# Antibody substitutions against the XerC core-binding domain

The target is the core-binding (CB) domain of the putative tyrosine recombinase XerC from Pseudomonas syringae.

Target sequence: MTLPELTQEYILTHDLRPDTVKIYRAATKAYVNFFGECLACETTHRDMLEWRRSELARISKRSWNTYSSHLRTVYRYAM

Starting antibody Fv, numbered sequentially along each chain: VH: EVKLVESGGDLVKPGGSLKLSCAASGFTFSNYFMSWVRQTPDKRLEWVATISSSGSKTYYPDSVKGRFTISRDNAKNTLYLQMSSLKSEDTAMYYCARNSPDSVRYFDYWGQGTTVTVSS VL: DIELTQSPSSLTVTAGEKVTMSCKSSQSLLVKLTGTNYLTWYQQKPGQPPKLLIYWASTRASGVPDRFTGSGSGRDFTLTISSVQAEDLAVYYCQNSLSSTLTFGAGTKLELK

Predicted complex (target, then binder):
């Protein structure tokens, strides 16, 4: 199951406010833009550190913390 | 100015080994994923290997997995490709390529290439 | 693996003409949740390495002239050159930027009369 599929399933199975749905979609988009689809199923802590380094050249630390928190929630849901 | 210069291409026999190098300049090398992409004599492009910024993760297609090893020396701004068990289908121009800062899935700068010929 | 089929394999045009070339994917490159198509175009002039032209189907890379337009969605993509210039003589490759194995089309060779 890819990260976009996980995110969609999480959204459909939880009663999230529209603004929260937008954040989950934005975090997923940033991830897939950087890693593509297949890296989502094998992402490690080290991959997240490499991605953080790249994203902080483009986005703020606050935005990074928001994206990573939402992605962590989606991955926990899949466990 | 981003510059990537490959070297080490040669004529080798099947079953042989060869190590390619790529000297990088004009950007902070240690911040970028790096890749090798080859162009076969029929002009087709094939992705060969990718390495993460720190060197901690490597990625290969099945066609070279187990035979090729990508590595980097961030202190020397150099990317490497160790090739072994070479086959005639490995004959190609080998390009050093920088993965985009926005995505590891495409290449924003390419070197001039170095030619590898595998022939008996 | 995702296969990309480019057509035509070659074309010959006069400078100033509009050129359109196709890239068709065996699987969708659209991630509907994010609204993005993960297709890349490269230009390779004779004797030169490939150069990034367009990413995410329609975003021009830095320094790419406005005459180059990427379009399409899902499995069907188009590169258009609105008025071909002499320096546009090249082979154009599309690339799957979505899946774990990065794959390229066979290229479309653009020649001038």
């Amino acid at each position: 199951m890819t990260l976009p599929e996980l995110t969609q399933e999480y959204i459909l199975t939880h009663d999230l406010r529209p603004d929260t749905v937008k954040i989950y979609r934005a975090a997923t988009k940033a991830y897939v833009n950087f890693f593509g689809e297949c890296l989502a199923c094998e992402t490690t802590h080290r991959d997240m550190l490499e991605w953080r380094r790249s994203e902080l050249a483009r986005i703020s630390k606050r935005s990074w913390n928001t994206y990573s928190s939402h992605l962590r929630t989606v991955y926990r849901y899949a466990m | 100015e981003v510059k990537l210069v490959e070297s080490g291409g040669d004529l080798v026999k099947p079953g042989g080994s060869l190590k390619l190098s790529c000297a990088a300049s004009g950007f902070t090398f240690s911040n970028y994923f790096m890749s090798w992409v080859r162009q076969t004599p029929d002009k087709r492009l094939e992705w060969v290997a990718t390495i993460s910024s720190s060197g901690s993760k490597t990625y290969y297609p099945d066609s070279v997995k187990g035979r090729f090893t990508i590595s980097r020396d961030n202190a020397k701004n150099t990317l490497y490709l160790q090739m072994s068990s070479l086959k005639s289908e490995d004959t190609a121009m080998y390009y050093c390529a920088r993965n985009s800062p926005d995505s590891v899935r495409y290449f924003d700068y390419w070197g001039q290439g170095t030619t590898v010929t595998v022939s008996s | 693996d995702i296969e990309l089929t480019q057509s035509p394999s070659s074309l010959t045009v006069t400078a100033g003409e509009k050129v359109t070339m196709s890239c068709k994917s065996s699987q969708s490159l659209l991630v509907k949740l994010t609204g993005t198509n993960y297709l890349t175009w490269y230009q390779q002039k004779p004797g030169q390495p490939p150069k990034l032209l367009i990413y995410w189907a329609s975003t021009r890379a830095s320094g790419v002239p406005d005459r180059f337009t990427g379009s399409g969605s899902g499995r069907d993509f188009t590169l258009t050159i609105s008025s071909v210039q002499a320096e546009d003589l090249a082979v154009y490759y599309c690339q799957n930027s979505l899946s774990s194995t990065l794959t390229f089309g066979a290229g479309t060779k653009l020649e001038l009369k």

All structures and binding outcomes here are computed, and none has been checked by experiment.

## Heavy-chain CDR-H2 and light-chain CDR-L3

Step 1. The template, meaning the best design so far, is initially the starting antibody. How does heavy-chain S53G, in CDR-H2, compare?

Prediction: It ranks about level, so the template stays. Ser53 only grazes target Glu50 and Arg53, and glycine makes a backbone hydrogen bond to Glu50. The serine side chain seems dispensable.

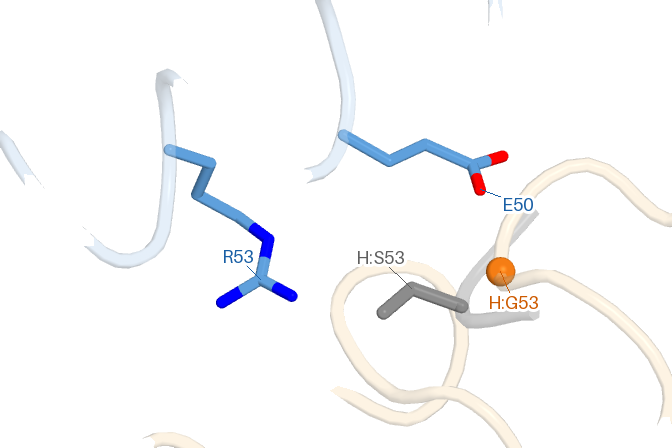
Heavy-chain S53G beside target Glu50 and Arg53, with the old side chain gray, the new one orange and target residues blue. These views use one predicted model apiece and draw its polar contacts as dashes; the text goes by what most predictions agree on, which may be fewer bonds.

Step 2. What does light-chain L98A do in CDR-L3?

Prediction: It ranks lower and is dropped. Leu98 rests against target Glu37, and their backbones share a hydrogen bond. The alanine variant cannot be placed reliably on the target. Alanine could make the same backbone bond, so the larger side chain probably helps support this contact.

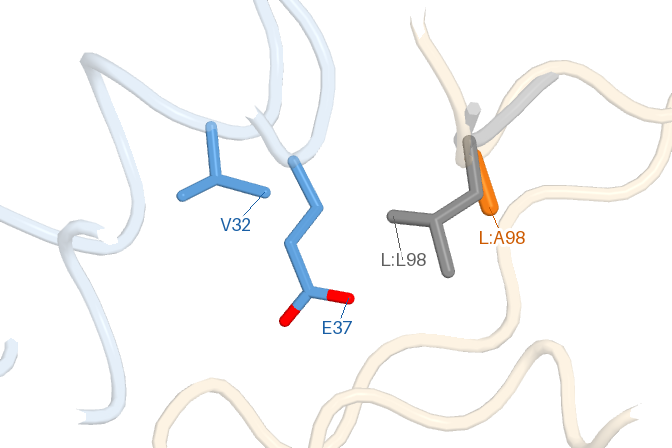
Light-chain L98A with target Val32 and Glu37.

## CDR-H3 and CDR-H2

Step 3. How does heavy-chain V104P, in CDR-H3, fare?

Prediction: It outperforms the template in silico by a wide margin and replaces it. Val104 packs against target Phe34 and Phe35, with a backbone hydrogen bond to Phe34. Proline keeps only the Phe34 packing. However, heavy-chain Arg105 now lies against target Asn33 and Phe34, and light-chain Leu33 gains a backbone hydrogen bond to target Arg25.

The heavy chain also gives up Phe33 packing and a Ser54 backbone bond at target Glu50, along with the Tyr59 hydrogen bond to target Asp47. Proline restricts backbone motion, so it may hold the loop in a shape that repays these losses.

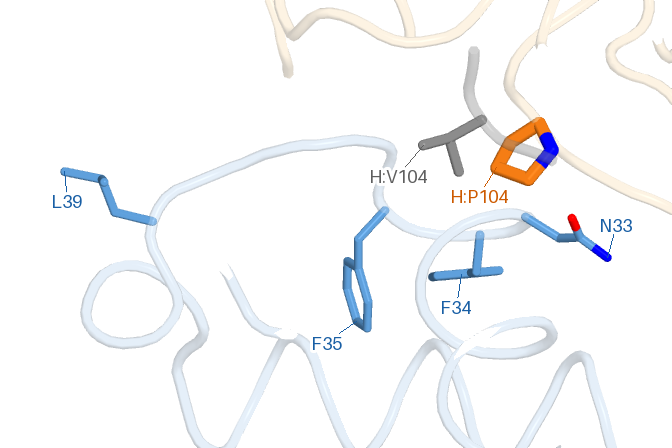
Heavy-chain V104P with target Asn33, Phe34, Phe35 and Leu39.

Step 4. What follows from placing an aromatic ring in CDR-H2 with heavy-chain S53F?

Prediction: The ranking hardly moves, and the template is unchanged. Phenylalanine lies against target Glu50, Arg53 and Ser54, reaching further than serine does. Meanwhile heavy-chain Asp102 loses a salt bridge to target Arg58, and heavy-chain Arg105 leaves target Asn33. The gains and losses may cancel.

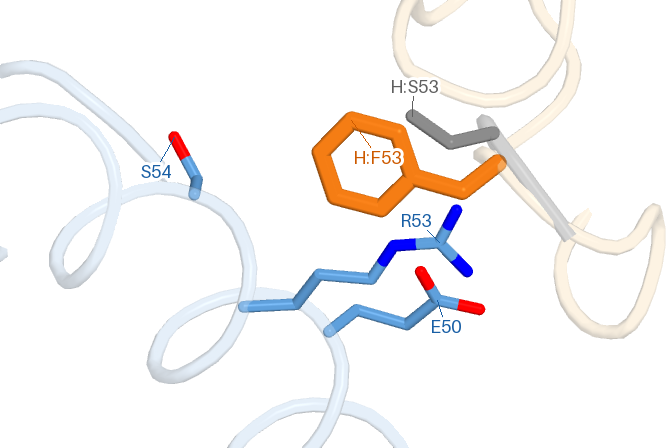
Heavy-chain S53F with target Glu50, Arg53 and Ser54.

## CDR-L1 and CDR-H1

Step 5. What is the effect of light-chain T34N in CDR-L1?

Prediction: It is predicted to weaken binding and is not kept. Thr34 sits against target Thr28 and Lys29, whereas asparagine retains only Lys29. A new hydrogen bond from light-chain Thr36 to Lys29 does not compensate. Threonine's compact, branched shape seems to fit this helix surface better.

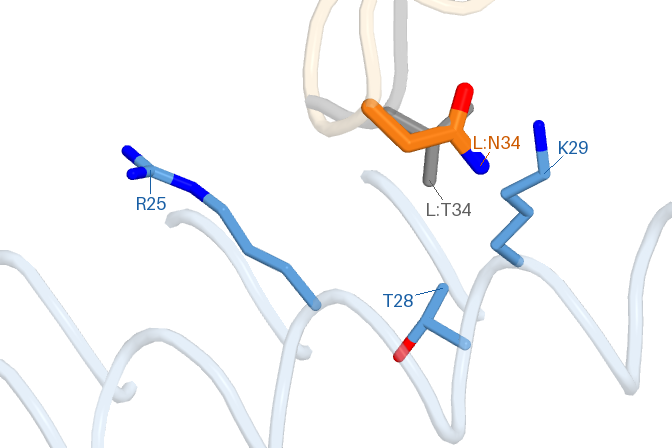
Light-chain T34N with target Arg25, Thr28 and Lys29.

Step 6. And light-chain T34R, at the same position?

Prediction: This substitution ranks far lower, so threonine stays. No dependable bound structure emerges, leaving the cause uncertain. A long, positive side chain could crowd the space by target Thr28 and be repelled by target Lys29.

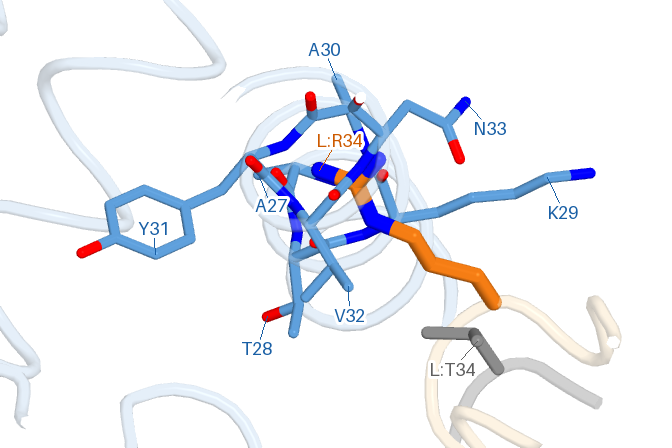
Light-chain T34R laid onto the template's pose, with target Ala27 through Asn33.

Step 7. How does heavy-chain F33L, in CDR-H1, change things?

Prediction: It is predicted to improve binding and becomes the template. Leucine packs against target Phe34 just as phenylalanine does. The new contacts lie elsewhere on the heavy chain: Asn31 meets target Ala57, Ser54 meets target Arg53, and the Pro101 backbone hydrogen bonds to target Arg58. A smaller hydrophobic residue may let neighboring loops settle against the target.

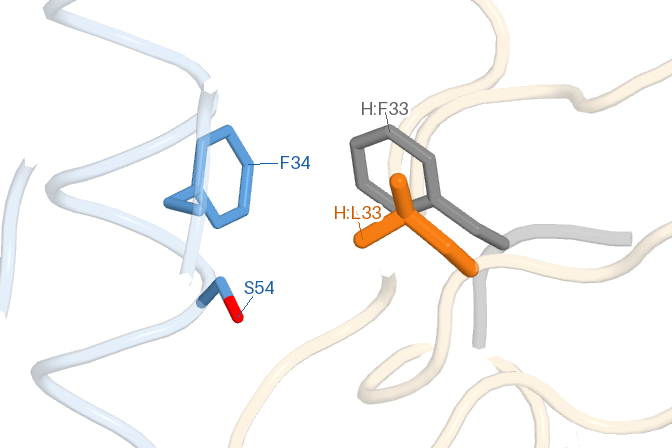
Heavy-chain F33L with target Phe34 and Ser54.

Step 8. What happens with light-chain L33Y in CDR-L1?

Prediction: It underperforms badly in silico and is discarded. Light-chain Leu33 nestles among target Pro4, Thr7, Gln8, Arg25 and Thr28, with its backbone bonded to Arg25. Tyrosine keeps only Pro4 and Gln8, suggesting that its ring cannot occupy the same hollow.

Heavy-chain contacts with target Arg46, Ala57 and Arg58 are also lost. New hydrogen bonds from heavy-chain Ser53 to target Glu50, and packing of light-chain Val31 on target Val32, do not offset this.

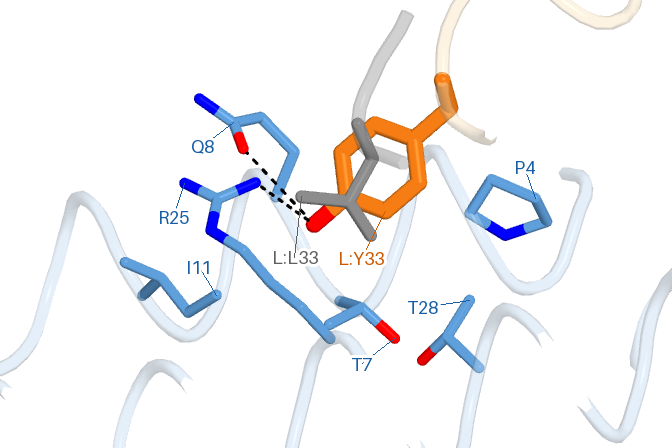
Light-chain L33Y with target Pro4, Thr7, Gln8, Ile11, Arg25 and Thr28.

## CDR-H2 and CDR-L1

Step 9. How does heavy-chain S53G behave in the present template?

Prediction: It is predicted to be harmless but brings no gain, so serine remains. Ser53 now hydrogen bonds to target Arg53, while glycine only brushes that residue and target Glu50. The bond apparently contributes little, perhaps because water can take its place.

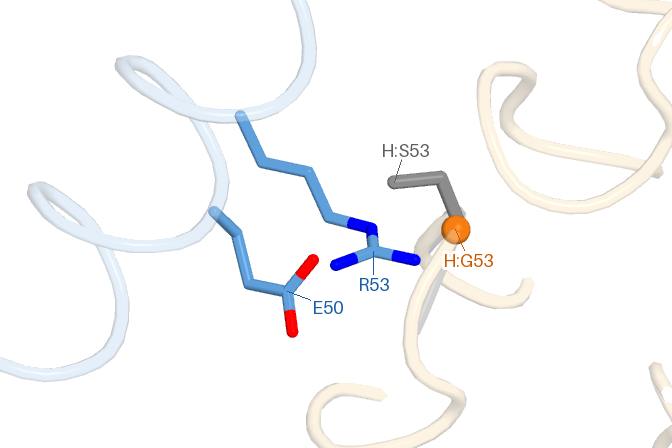
Heavy-chain S53G with target Glu50 and Arg53.

Step 10. What about light-chain L33H?

Prediction: It is predicted to impair binding severely and is set aside. The variant has no trustworthy placement, so its contacts cannot be read. Histidine is smaller than tyrosine, but both are flat rings with polar atoms. Together, the results suggest that the hollow between target Pro4 and Thr28 prefers leucine's branched, nonpolar shape.

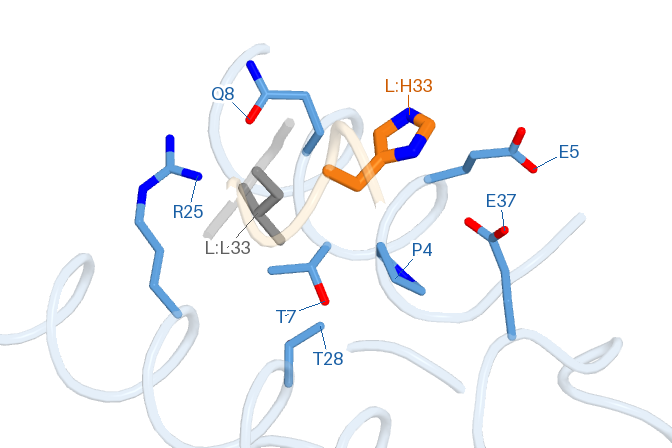
Light-chain L33H with target Pro4, Glu5, Thr7, Gln8, Arg25, Thr28 and Glu37.

Step 11. What does a negative charge do in CDR-H2, introduced by heavy-chain S54D?

Prediction: The design ranks far lower, and the template stands. Ser54 hydrogen bonds to target Glu50 through its side chain and backbone, and rests on target Arg53. Aspartate forms a salt bridge with Arg53 but brings like charge close to Glu50.

On the heavy chain, Ser53 gains bonds to Glu50, but Ser52 and Ser56 lose theirs, and Asn31 leaves target Ala57. Disrupting the serines around Glu50 appears to cost more than the salt bridge returns.

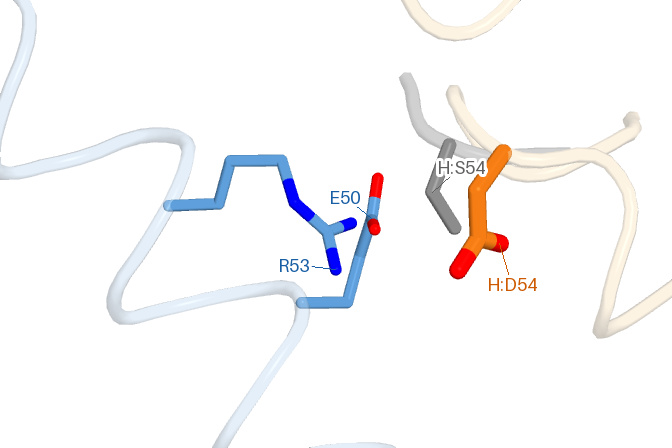
Heavy-chain S54D with target Glu50 and Arg53.

Step 12. How does the uncharged counterpart, heavy-chain S54N, compare?

Prediction: It too underperforms by a wide margin in silico and is dropped. Asparagine makes only glancing contact with target Glu50 and Arg53. Heavy-chain Ser52 loses its Glu50 bond, and packing is lost from heavy-chain Asn31 to target Ala57 and heavy-chain Lys57 to target Arg46. Repulsion therefore cannot explain both results, and the site probably needs serine's small size and well-placed hydroxyl.

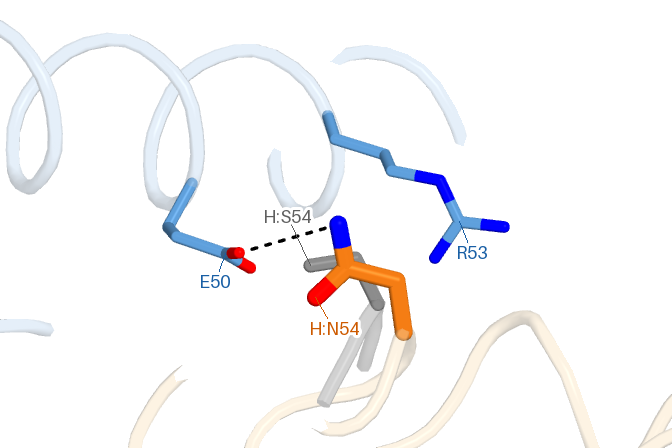
Heavy-chain S54N with target Glu50 and Arg53.

Step 13. What comes of light-chain Y38N in CDR-L1?

Prediction: It is predicted to be very harmful, so tyrosine is retained. Tyr38 lies against target Val32 and Asn33 and hydrogen bonds to Asn33. The variant yields no credible complex. Asparagine can also hydrogen bond, but it probably lacks the reach and broad surface needed here.

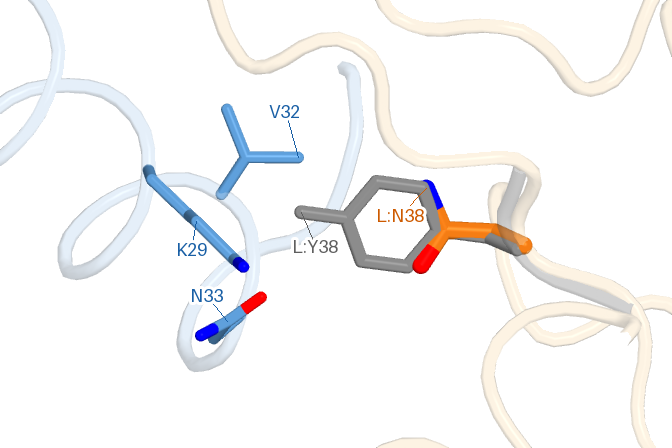
Light-chain Y38N laid onto the template's pose, with target Lys29, Val32 and Asn33.

## The heavy-chain loops

Step 14. How does heavy-chain P101L, in CDR-H3, fare?

Prediction: It is predicted to strengthen binding and is adopted as the template. Pro101 makes a backbone hydrogen bond to target Arg58, which leucine exchanges for packing against target Ala57. Covering alanine's methyl group may be worth more than that polar contact. Proline is thus favored at heavy-chain position 104 but can be bettered at 101.

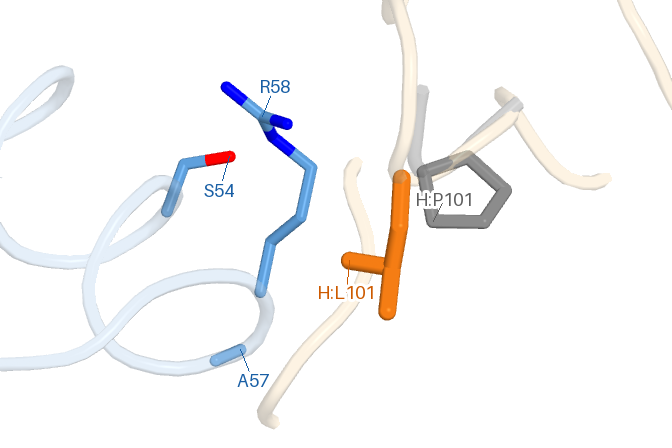
Heavy-chain P101L with target Ser54, Ala57 and Arg58.

Step 15. With Leu101 in place, what does heavy-chain S54D do?

Prediction: It ranks lower, though by less than before, and is not kept. Aspartate again trades serine's hydrogen bond to target Glu50 for a salt bridge to target Arg53, with the negative charges close together. Heavy-chain Ser52 and Ser56 lose their Glu50 bonds, and heavy-chain Ser30 loses its backbone bond to Arg53. A new backbone bond from heavy-chain Ser53 to Glu50 is evidently not enough.

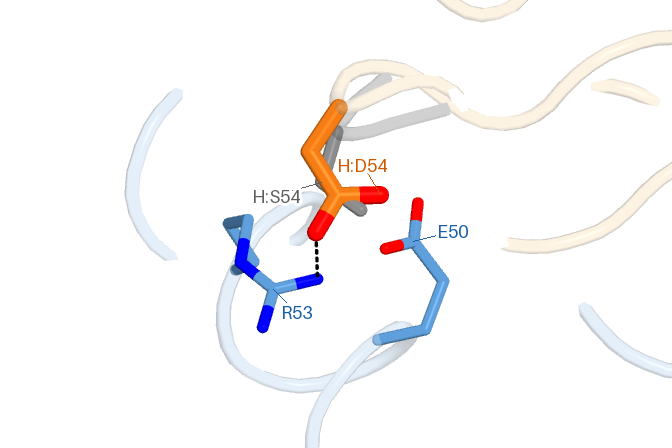
Heavy-chain S54D with target Glu50 and Arg53.

Step 16. What is the result of heavy-chain L33K in CDR-H1?

Prediction: It is predicted to weaken binding greatly, and leucine stays. Lysine still packs against target Phe34, while heavy-chain Arg105 loses a hydrogen bond to that residue's backbone. This small change in contacts hardly explains so large a drop. One possible cost is shielding lysine's charge from water beside an aromatic ring.

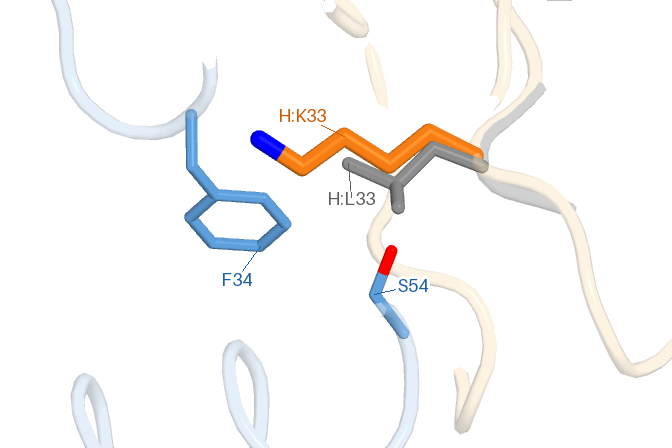
Heavy-chain L33K with target Phe34 and Ser54.

Step 17. How does heavy-chain N31Y, also in CDR-H1, compare?

Prediction: It ranks about the same, leaving the template as it is. Asparagine and tyrosine both rest against target Ala57, and the larger ring finds no additional partner. The position seems tolerant of size.

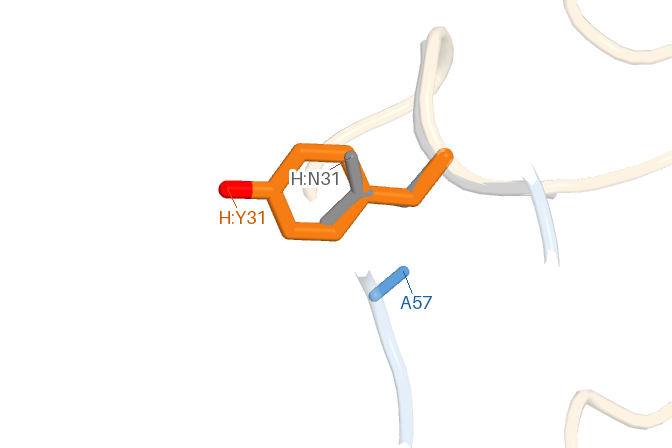
Heavy-chain N31Y with target Ala57.

## The whole interface

The best design is the template from step 14, carrying heavy-chain F33L, P101L and V104P with an unchanged light chain. It ranks far higher than the starting antibody, and its interface is modelled with confidence.

Final sequence: VH: EVKLVESGGDLVKPGGSLKLSCAASGFTFSNYLMSWVRQTPDKRLEWVATISSSGSKTYYPDSVKGRFTISRDNAKNTLYLQMSSLKSEDTAMYYCARNSLDSPRYFDYWGQGTTVTVSS VL: DIELTQSPSSLTVTAGEKVTMSCKSSQSLLVKLTGTNYLTWYQQKPGQPPKLLIYWASTRASGVPDRFTGSGSGRDFTLTISSVQAEDLAVYYCQNSLSSTLTFGAGTKLELK

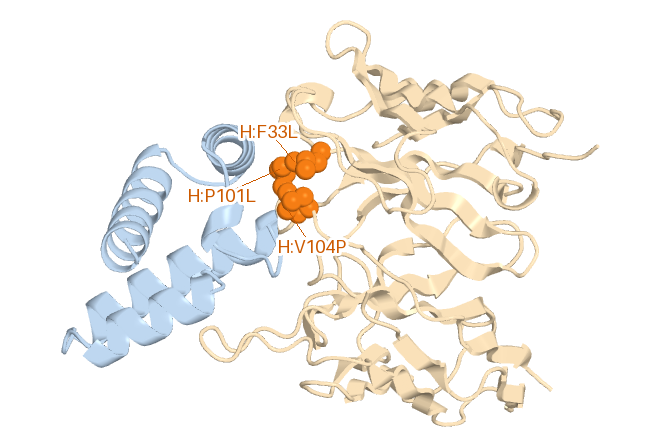
The final complex, with the target pale blue, the antibody pale orange and side chains that differ from the start shown as orange spheres.

On the heavy chain, the predictions favor compact, nonpolar side chains against target Phe34: Pro104, which gives the largest gain, and Leu33, which ranks above both phenylalanine and lysine. They also favor Leu101 against target Ala57. Target Glu50 is best met by small hydroxyl donors, with heavy-chain Ser54 working alongside Ser52 and Ser56. Heavy-chain Arg105 spans target Asn33 through Gly36, and heavy-chain Lys57 pairs with target Asp47, although neither is varied here. Heavy-chain positions 31 and 53 tolerate the substitutions tried without benefiting.

On the light chain, the predictions favor keeping Leu33 in the hollow between target Pro4 and Thr28, and the small, branched Thr34 against target Thr28 and Lys29. They also favor the long aromatic Tyr38 at target Val32 and Asn33, and the bulk of Leu98 at target Glu37.

The predictions argue against aspartate or asparagine at heavy-chain 54 and lysine at heavy-chain 33. On the light chain, they disfavor polar rings at 33, longer polar side chains at 34, and shorter ones at 38 or 98. Overall, this target appears to reward close fit more than added bulk or charge.